# A nanobody meets a YwpF-like protein

We begin with a nanobody of 113 residues, modelled with its binding loops laid across the β-strands of its target, a YwpF-like protein from Bacillaceae.

The target: MKTFKLVSLALIEENKNRPIPLIDGLIINKELDEQWLVEAYVPKDNLVLFENLVNSEELIPIQTIISKPTNDPATFHARVKHISVMEEHISVLFDAQLFRRNNSFHVDLLSSLVGEGLAGDELLSQFITRSKDDTTKPQTAKS

The starting binder: EVQLVESGGGVVQPGGSLRLSCVASRIDIDLRKMAWYRQTPGNQRDWLATILLADRIRYADSVKGRFTVSRDNAKNTVYLQMNSLRPEDTALYYCRDDMSEYWGQGTLVTVSS

This is the structural model for those sequences.
């Protein structure tokens, strides 16, 4: 089991992120089944947001910065598992799985460009351009 | 099913100390948020302290500096060290696994001269 500092947290909503004001945070890789735990210690005025998520049992995409502020974001599919309520703060626990881009993105992009009639240098140029743009964004969240 | 058994309560004079224990069975407390609460008659249970994951600890203002929480994973036990006890600390003290609905039976602490 490996433990990391959670530096920042955002909920991914369609085409925008909702940043969560993080006082302290922890990410644990359980190492066995690519299962992760994310714990966020946040102000209590966030309670209603997370109560709605725990009650719905909704699987949501979250964007994290782990260990150092300069690290690239990591995206997880997460479900709010539990909320601990204290005086001025809450601790929100997520069950999470790390998102990995797979080969289907590039195959689907290439298929789409070919379907548009692109070929040769034009196809290559568009594939490179659209692949670069998309690799800097988190996986699409379904709200 | 989870069982939590509190012990170590008793009668103590103001300014005294007690150490409470909470022995858990049927769960491993290592990856749990474990907490202490207390209750006086006719009132809701008051939160006192929580051990978060990786032993990060948070305290209620009323007990900060006087109470210390710890755990021993090898004994599957959570401790509450209470120092500088006051008459208003008289209560039934409960251990809880915050990630579940399980409560212990409680242990009584009475602070009186």
């Amino acid at each position: 089991m490996k433990t990391f500092k959670l530096v920042s947290l955002a909920l991914i909503e369609e085409n925008k992120n909702r940043p969560i004001p993080l006082i302290d945070g922890l990410i644990i890789n359980k190492e066995l089944d690519e299962q992760w735990l994310v714990e966020a210690y946040v102000p209590k005025d966030n309670l209603v947001l997370f109560e709605n998520l725990v009650n719905s049992e909704e699987l949501i995409p979250i964007q994290t910065i782990i260990s150092k502020p300069t690290n690239d974001p990591a995206t997880f599919h997460a479900r709010v598992k539990h909320i601990s309520v204290m005086e001025e703060h809450i601790s929100v626990l997520f069950d999470a799985q790390l998102f990995r881009r797979n080969n289907s993105f590039h195959v689907d992009l290439l298929s789409s460009l070919v379907g548009e009639g692109l070929a040769g240098d034009e196809l290559l140029s568009q594939f490179i351009t659209r692949s670069k743009d998309d690799t800097t964004k988190p996986q699409t969240a379904k709200s | 099913e989870v069982q939590l058994v509190e012990s170590g309560g008793g009668v103590v004079q103001p300014g005294g100390s007690l150490r409470l224990s909470c022995v858990a069975s049927r769960i491993d407390i290592d990856l749990r948020k474990m907490a202490w609460y207390r209750q006086t008659p006719g009132n809701q249970r008051d939160w006192l302290a929580t051990i978060l994951l990786a032993d990060r600890i948070r305290y209620a203002d009323s007990v900060k500096g006087r109470f210390t929480v710890s755990r021993d994973n090898a004994k599957n036990t959570v401790y509450l060290q209470m120092n500088s006890l006051r008459p208003e600390d008289t209560a039934l003290y409960y251990c809880r696994d915050d990630m579940s609905e399980y409560w212990g039976q409680g242990t009584l602490v009475t602070v009186s001269s």

Numbering runs sequentially along each chain and follows no antibody scheme. The binder's CDR2 loop supplies much of the contact: Leu52, Leu53 and Ala54 lie against the strands, while Arg56 and Arg58 pair with the target's Asp24. From CDR1, Lys33 reaches the target's Ser84 and Ser91, and CDR3 sits by the target's His82 and Leu93.

Every structure and outcome here is a model's prediction, untested by experiment. Each round mutates the current lead, the best binder so far.

## Round 1: Arg58Ser

Arg58 forms a salt bridge with the target's Asp24, hydrogen-bonds to its Tyr41, and rests against its Tyr41 and Met86. With serine there, predicted binding is reduced, and we keep the starting design. Ser58 retains only the hydrogen bond. In this setting, nothing seems to make up for the lost charge pair and packing.

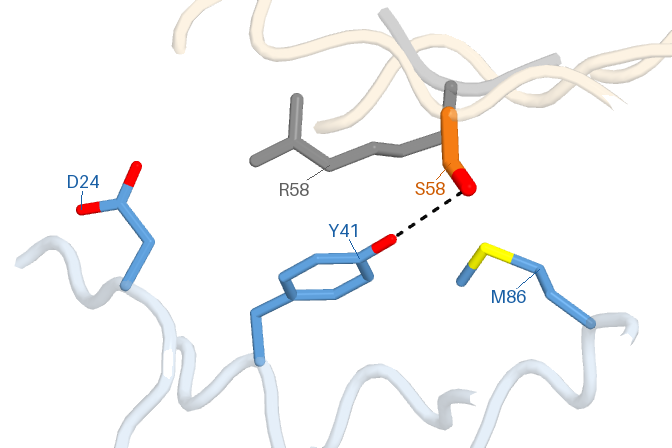
Arg58Ser, with the old side chain gray, the new one orange, and the target's Asp24, Tyr41 and Met86 blue. Here and below, any dashes link polar atoms that lie close in one sampled model; some don't hold up in repeat predictions, and the text doesn't count them.

## Round 2: Lys33Tyr

Lys33 hydrogen-bonds to the target's Ser84 and Ser91. The tyrosine variant outperforms the start in silico and becomes the current lead. Tyr33 hydrogen-bonds to the target's Glu39 and Ser91, and also lies against its His82 and Ser84. A ring bearing a polar group probably suits this patch because it offers packing and hydrogen bonding together.

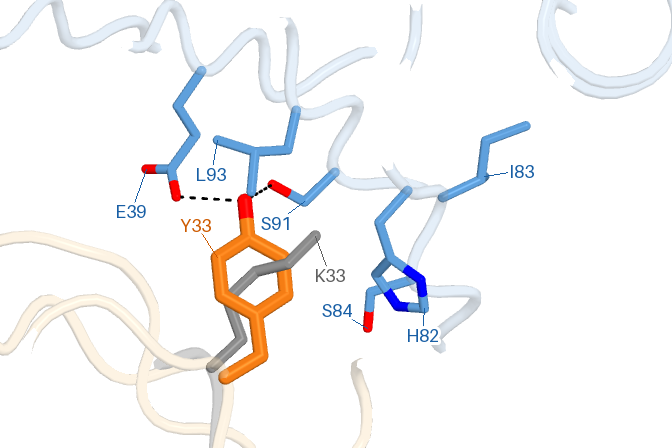
Lys33Tyr among the target's Glu39, His82, Ser84 and Ser91.

## Round 3: Asp28Glu

Asp28, in CDR1, has no lasting contact with the target. Predicted binding is essentially unchanged, so the mutation is left behind. Glutamate keeps the charge and, despite its extra length, finds no partner either.

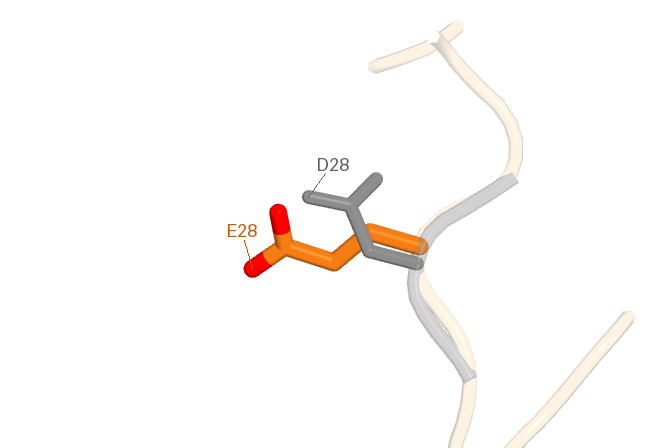
Asp28Glu, with no target residue near enough to draw.

## Round 4: Ala54Ile + Asp98Trp

Ala54 only grazes the target's Thr3 and Leu26, while Asp98, in CDR3, hydrogen-bonds to the target's His82 and Ser84. The pair underperforms badly in silico and is dropped.

Ile54 meets the target's Leu26 and Ile28, and Trp98 its Lys81, His82 and Leu93. But the aspartate's hydrogen bonds vanish, and the binder's Met99 leaves Leu93. The bulky tryptophan is a plausible culprit, though this round cannot separate the mutations.

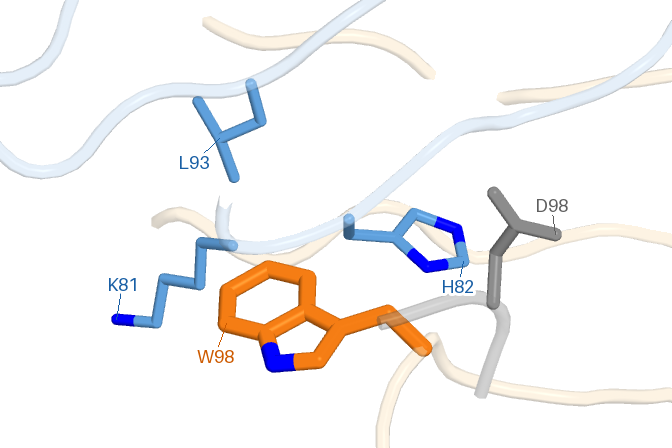
Asp98Trp by the target's Lys81, His82 and Leu93, with the old binder laid onto the new pose.

## Round 5: Asp30Arg + Leu31Phe + Asp98Glu + Glu101Gly

Asp30 brushes the target's Met1, and Leu31 rests on it. Asp98 bonds to the target's His82 and Ser84, while Glu101 has no stable partner. Predicted binding is reduced, and the current lead stands.

Phe31 still meets Met1, Arg30 and Gly101 hold nothing, and Glu98 only skims the aspartate's partners. Losing hydrogen bonds without compensation may explain the decline.

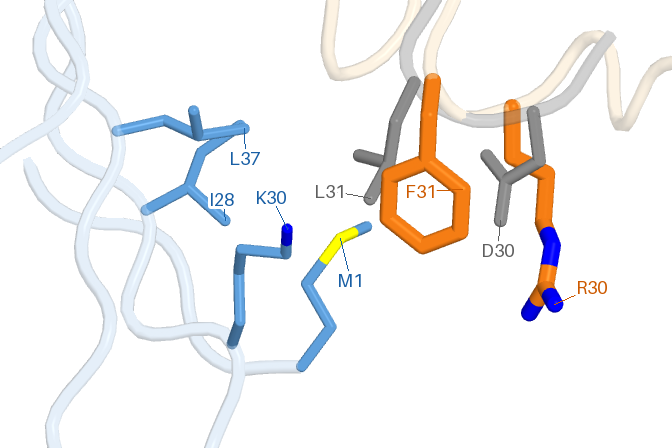
Leu31Phe + Asp30Arg near the target's Met1, Ile28, Lys30 and Leu37.

## Round 6: Tyr33Phe + Leu52Pro + Arg58Lys + Asp98Ile

Tyr33 and Leu52 both contact the target's Glu39 and Ser91. Arg58 pairs with its Asp24, and Asp98 bonds to its His82 and Ser84. This variant underperforms by a wide margin in silico, and we discard it.

No reliable pose emerges, so we can only reason from chemistry. Phenylalanine and isoleucine remove hydrogen-bonding groups, and proline may distort CDR2.

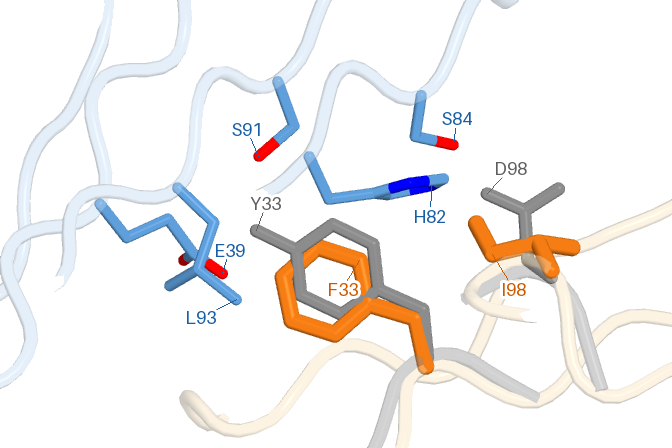
Tyr33Phe + Asp98Ile laid onto the earlier pose, by the target's Glu39, His82, Ser84 and Ser91.

## Round 7: Asp30Phe + Ala54Ile

Both original residues make only glancing contact, Asp30 with the target's Met1 and Ala54 with its Thr3 and Leu26. Predicted binding is improved, and both mutations join the current lead.

Phe30 now lies against Met1, and Ile54 against the target's Leu26 and Ile28. Covering these nonpolar side chains probably helps, though we cannot divide the credit. Ile54's presence here also strengthens our suspicion of tryptophan in round 4.

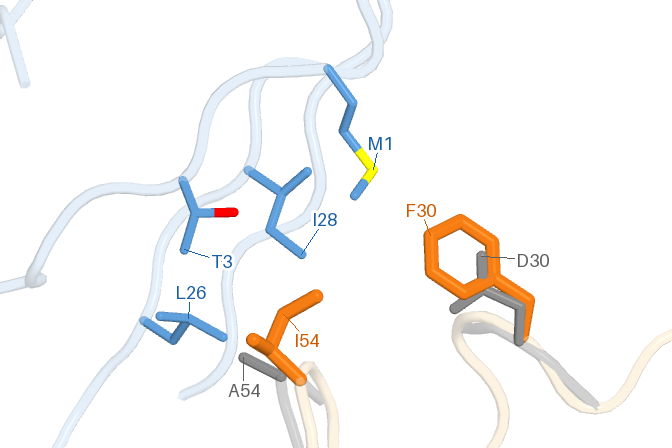
Ala54Ile + Asp30Phe beside the target's Met1, Thr3, Leu26 and Ile28.

## Round 8: Tyr33His + Asp55Gly + Arg58Gly + Met99Val

Tyr33 bonds to the target's Glu39 and Ser91, Arg58 pairs with its Asp24, and Met99 touches its Lys81, His82 and Leu93. Asp55 has no regular partner. The combination outperforms the current lead in silico and replaces it.

His33 hydrogen-bonds to the target's Glu39, Ser84 and Ser91, and Val99 stays on its Lys81 and His82. Gly55 remains free, and Gly58 hardly reaches the target's Met86. The loops appear to resettle, with Phe30 now on the target's Leu26 and Ile28, and Ile54 bonding through its backbone to the target's Glu39. That new fit may offset losing Arg58, which was costly in round 1, but no mutation is tested alone.

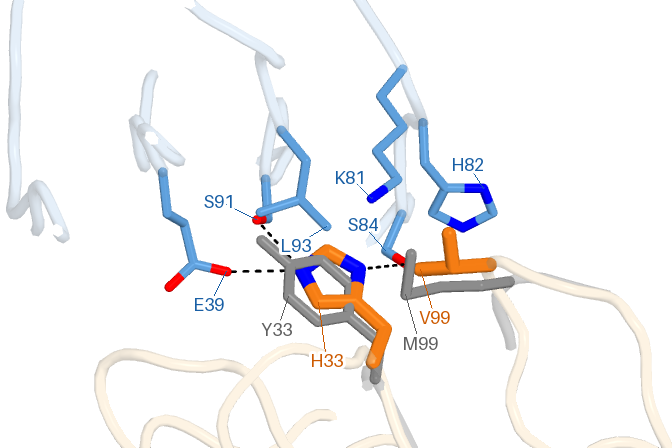
Tyr33His + Met99Val with the target's Glu39, Lys81, His82, Ser84, Ser91 and Leu93.

## Round 9: Leu31Val + Leu53Phe + Arg56Ser + Asp98Glu

Leu31 touches the target's Met1, Ile28 and Leu37, and Leu53 its Leu37, Glu39 and Leu93. Arg56 pairs with its Asp24, and Asp98 now just grazes its His82. Predicted binding is sharply reduced, and we keep none of these.

The model cannot place this binder with confidence. Crowding by Phe53 and removal of the salt bridge are both possible causes.

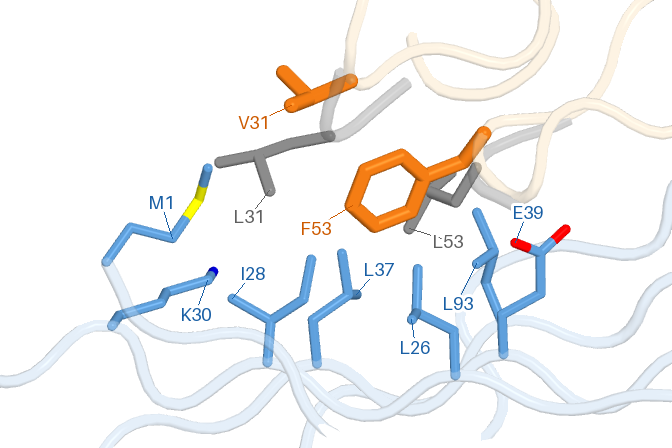
Leu53Phe + Leu31Val near the target's Met1, Ile28, Leu37, Glu39 and Leu93.

## Round 10: Phe30Tyr + Arg56Pro

Phe30 covers the target's Leu26 and Ile28, while Arg56 pairs with its Asp24 and leans on its Tyr41. In silico the variant underperforms heavily, so the current lead stays.

Tyr30 sits on the target's Met1 instead, and Pro56 holds no partner. The hydroxyl may be unwelcome on a nonpolar patch, while proline removes a charge pair and constrains the backbone.

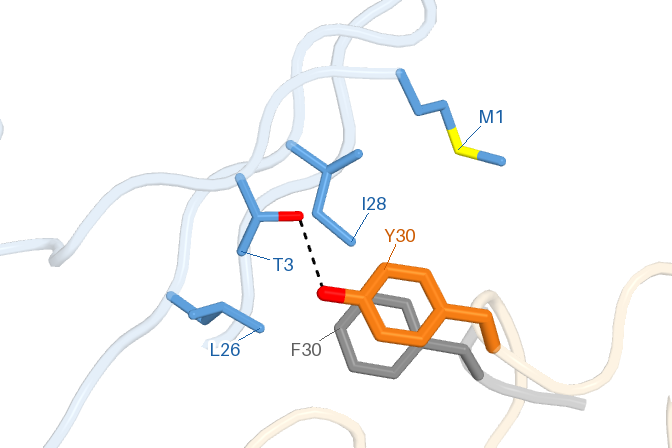
Phe30Tyr beside the target's Met1, Thr3, Leu26 and Ile28.

## Round 11: Thr50Gly + Leu53Phe + Ile54Thr + Val99Ala

Thr50 touches the target's Met86, and Val99 its Lys81 and His82. Leu53 and Ile54 sit against its Glu39 and bond to it through their backbones. We see greatly reduced predicted binding and set the variant aside.

There is no trustworthy pose to inspect. Three side chains shrink, which probably costs packing, and Phe53 again appears in a losing combination.

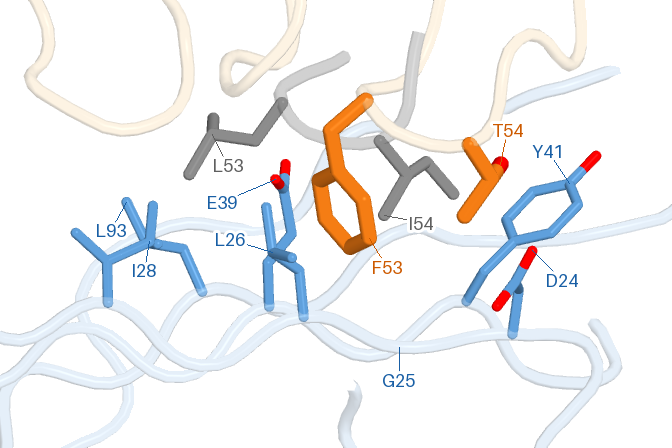
Leu53Phe + Ile54Thr near the target's Asp24, Gly25, Glu39, Tyr41 and Leu93.

## Round 12: Asp98Glu

Asp98 makes only faint contact with the target's His82. With glutamate, predicted binding is about the same, and we retain aspartate. Glu98 does settle against His82, to no evident benefit. This suggests that the other mutations drove the loss in round 9.

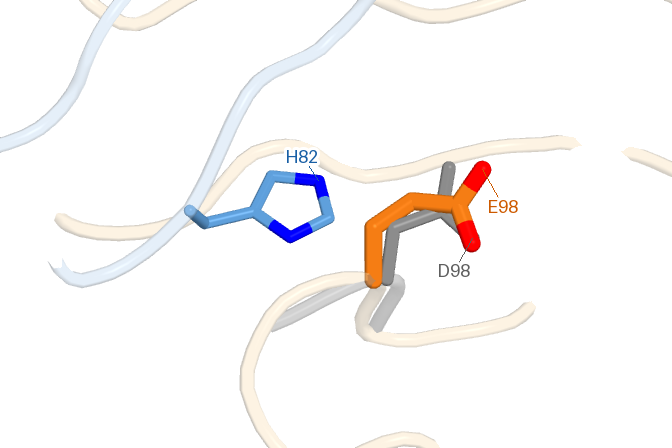
Asp98Glu next to the target's His82.

## Round 13: Leu52Pro + Leu53Asp

Leu52 lies against the target's Tyr41, Met86 and Ser91, and Leu53 against its Leu37, Glu39 and Leu93. The pair severely underperforms in silico and goes no further.

The pose is left uncertain. Aspartate would put a negative charge beside Glu39 and among nonpolar side chains, and proline may bend the loop out of position.

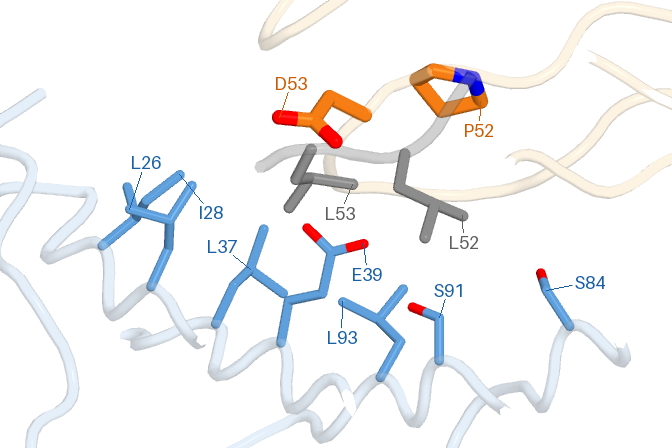
Leu53Asp + Leu52Pro among the target's Leu37, Glu39, Ser91 and Leu93.

## Round 14: Ile54Ser

Ile54 fits against the target's Asp24, Gly25, Glu39 and Tyr41. With this single mutation, predicted binding is strongly reduced, so isoleucine stays.

Ser54 keeps the backbone hydrogen bond to Glu39 but loses the packing. Farther off, the binder's Phe30 leaves the target's Ile28, and the binder's Lys64 loses its salt bridge to the target's Glu87. Nonpolar bulk here seems to steady the wider interface.

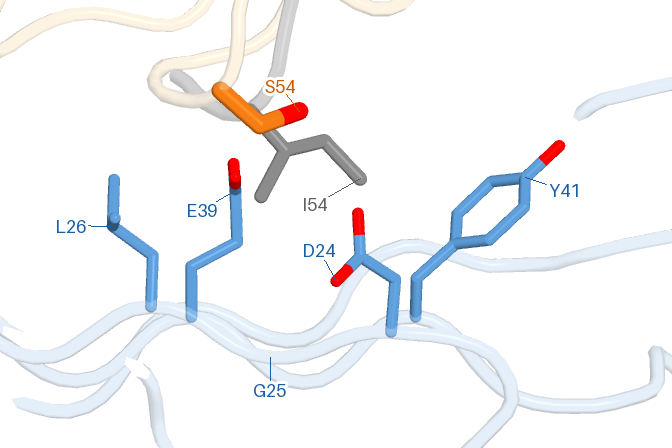
Ile54Ser against the target's Asp24, Gly25, Leu26, Glu39 and Tyr41.

## Round 15: Leu52Ser + Ile54Tyr

Both original residues touch the target's Tyr41, with Leu52 also on its Met86 and Ile54 on its Gly25. The variant falls far below the current lead in silico and is dropped.

No dependable pose is found. Serine may leave a gap, while tyrosine may be too large to sit so near the target's backbone.

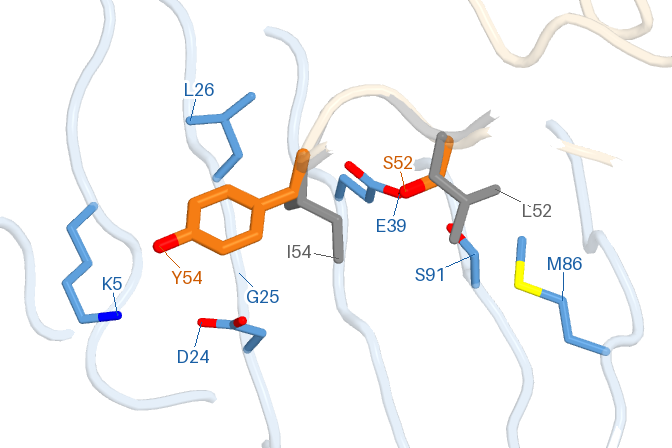
Ile54Tyr + Leu52Ser near the target's Asp24, Gly25, Glu39, Met86 and Ser91.

## Round 16: Thr50Ser + Ile54Leu + Arg56Gln + Asp98Asn

Thr50 meets the target's Met86, Ile54 and Arg56 both contact its Asp24 and Tyr41, and Asp98 skims its His82. Predicted binding is much reduced, and the current lead holds.

Leu54 keeps the backbone bond but trades the target's Tyr41 for its Leu26. Gln56 touches Tyr41 without a salt bridge, Ser50 nearly loses Met86, and Asn98 rests on His82. The missing charge pair is a reasonable suspect, though altered packing may contribute.

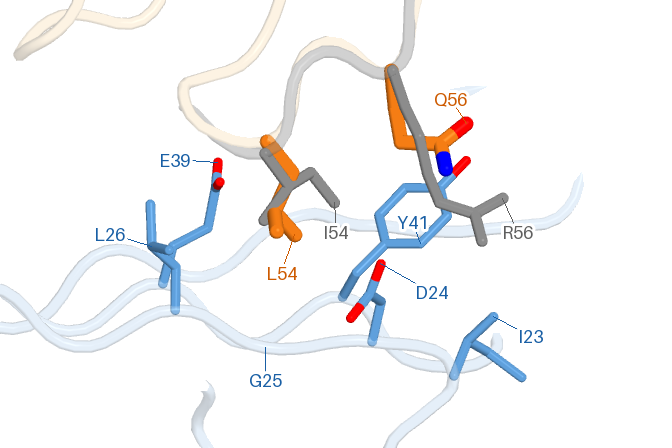
Ile54Leu + Arg56Gln by the target's Asp24, Gly25, Leu26, Glu39 and Tyr41.

## Round 17: Leu52Arg + Leu53Arg

Between them, these leucines cover the target's Leu37, Glu39, Tyr41, Met86, Ser91 and Leu93. The double arginine greatly underperforms in silico and is rejected.

The model settles on no convincing pose. Although Glu39 offers an opposite charge, two long, charged side chains probably cannot be buried where the leucines fit.

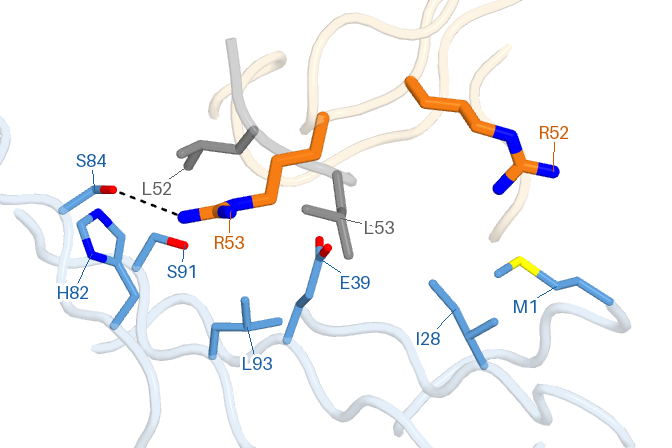
Leu53Arg + Leu52Arg near the target's Ile28, Glu39, Ser91 and Leu93.

## What this target wants

The best design is the one from round 8, which far outperforms the start in silico. It carries Asp30Phe + Lys33His + Ala54Ile + Asp55Gly + Arg58Gly + Met99Val, and its interface is predicted with confidence.

The final binder: EVQLVESGGGVVQPGGSLRLSCVASRIDIFLRHMAWYRQTPGNQRDWLATILLIGRIGYADSVKGRFTVSRDNAKNTVYLQMNSLRPEDTALYYCRDDVSEYWGQGTLVTVSS

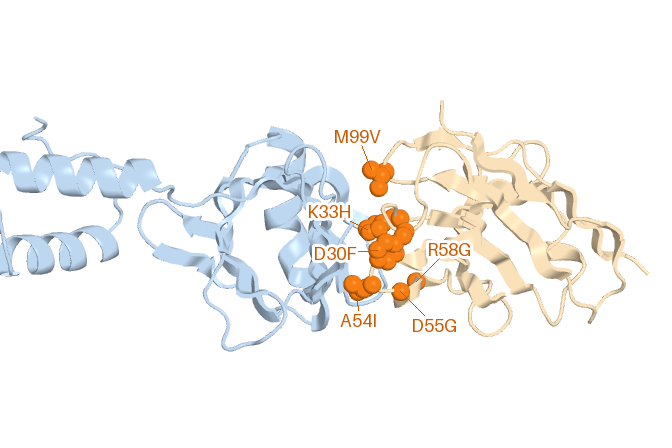
The whole final complex, with the target pale blue, the binder pale orange, and side chains that differ from the start as orange spheres.

The predictions favor a binder built around medium-sized aliphatic side chains in CDR2: Leu52, Leu53 and Ile54, with the last two offering their backbones to the target's Glu39. The evidence is most direct for Ile54. At binder position 33 they favor a ring that can hydrogen-bond, tyrosine or histidine, facing the target's Glu39, Ser84 and Ser91.

Around that centre, they favor nonpolar residues at binder positions 30 and 31, over the target's Leu26, Ile28 and Leu37, and an arginine at binder position 56 to pair with the target's Asp24. These preferences come from combined mutations and are less certain. Binder positions 28 and 98 each accept either acidic residue where tested alone.

The predictions argue against shrinking the binder's Ile54 to a small polar residue. They also disfavor combinations that put proline, charge or large aromatic rings into positions 52 to 54, remove Arg56, or place tryptophan at position 98.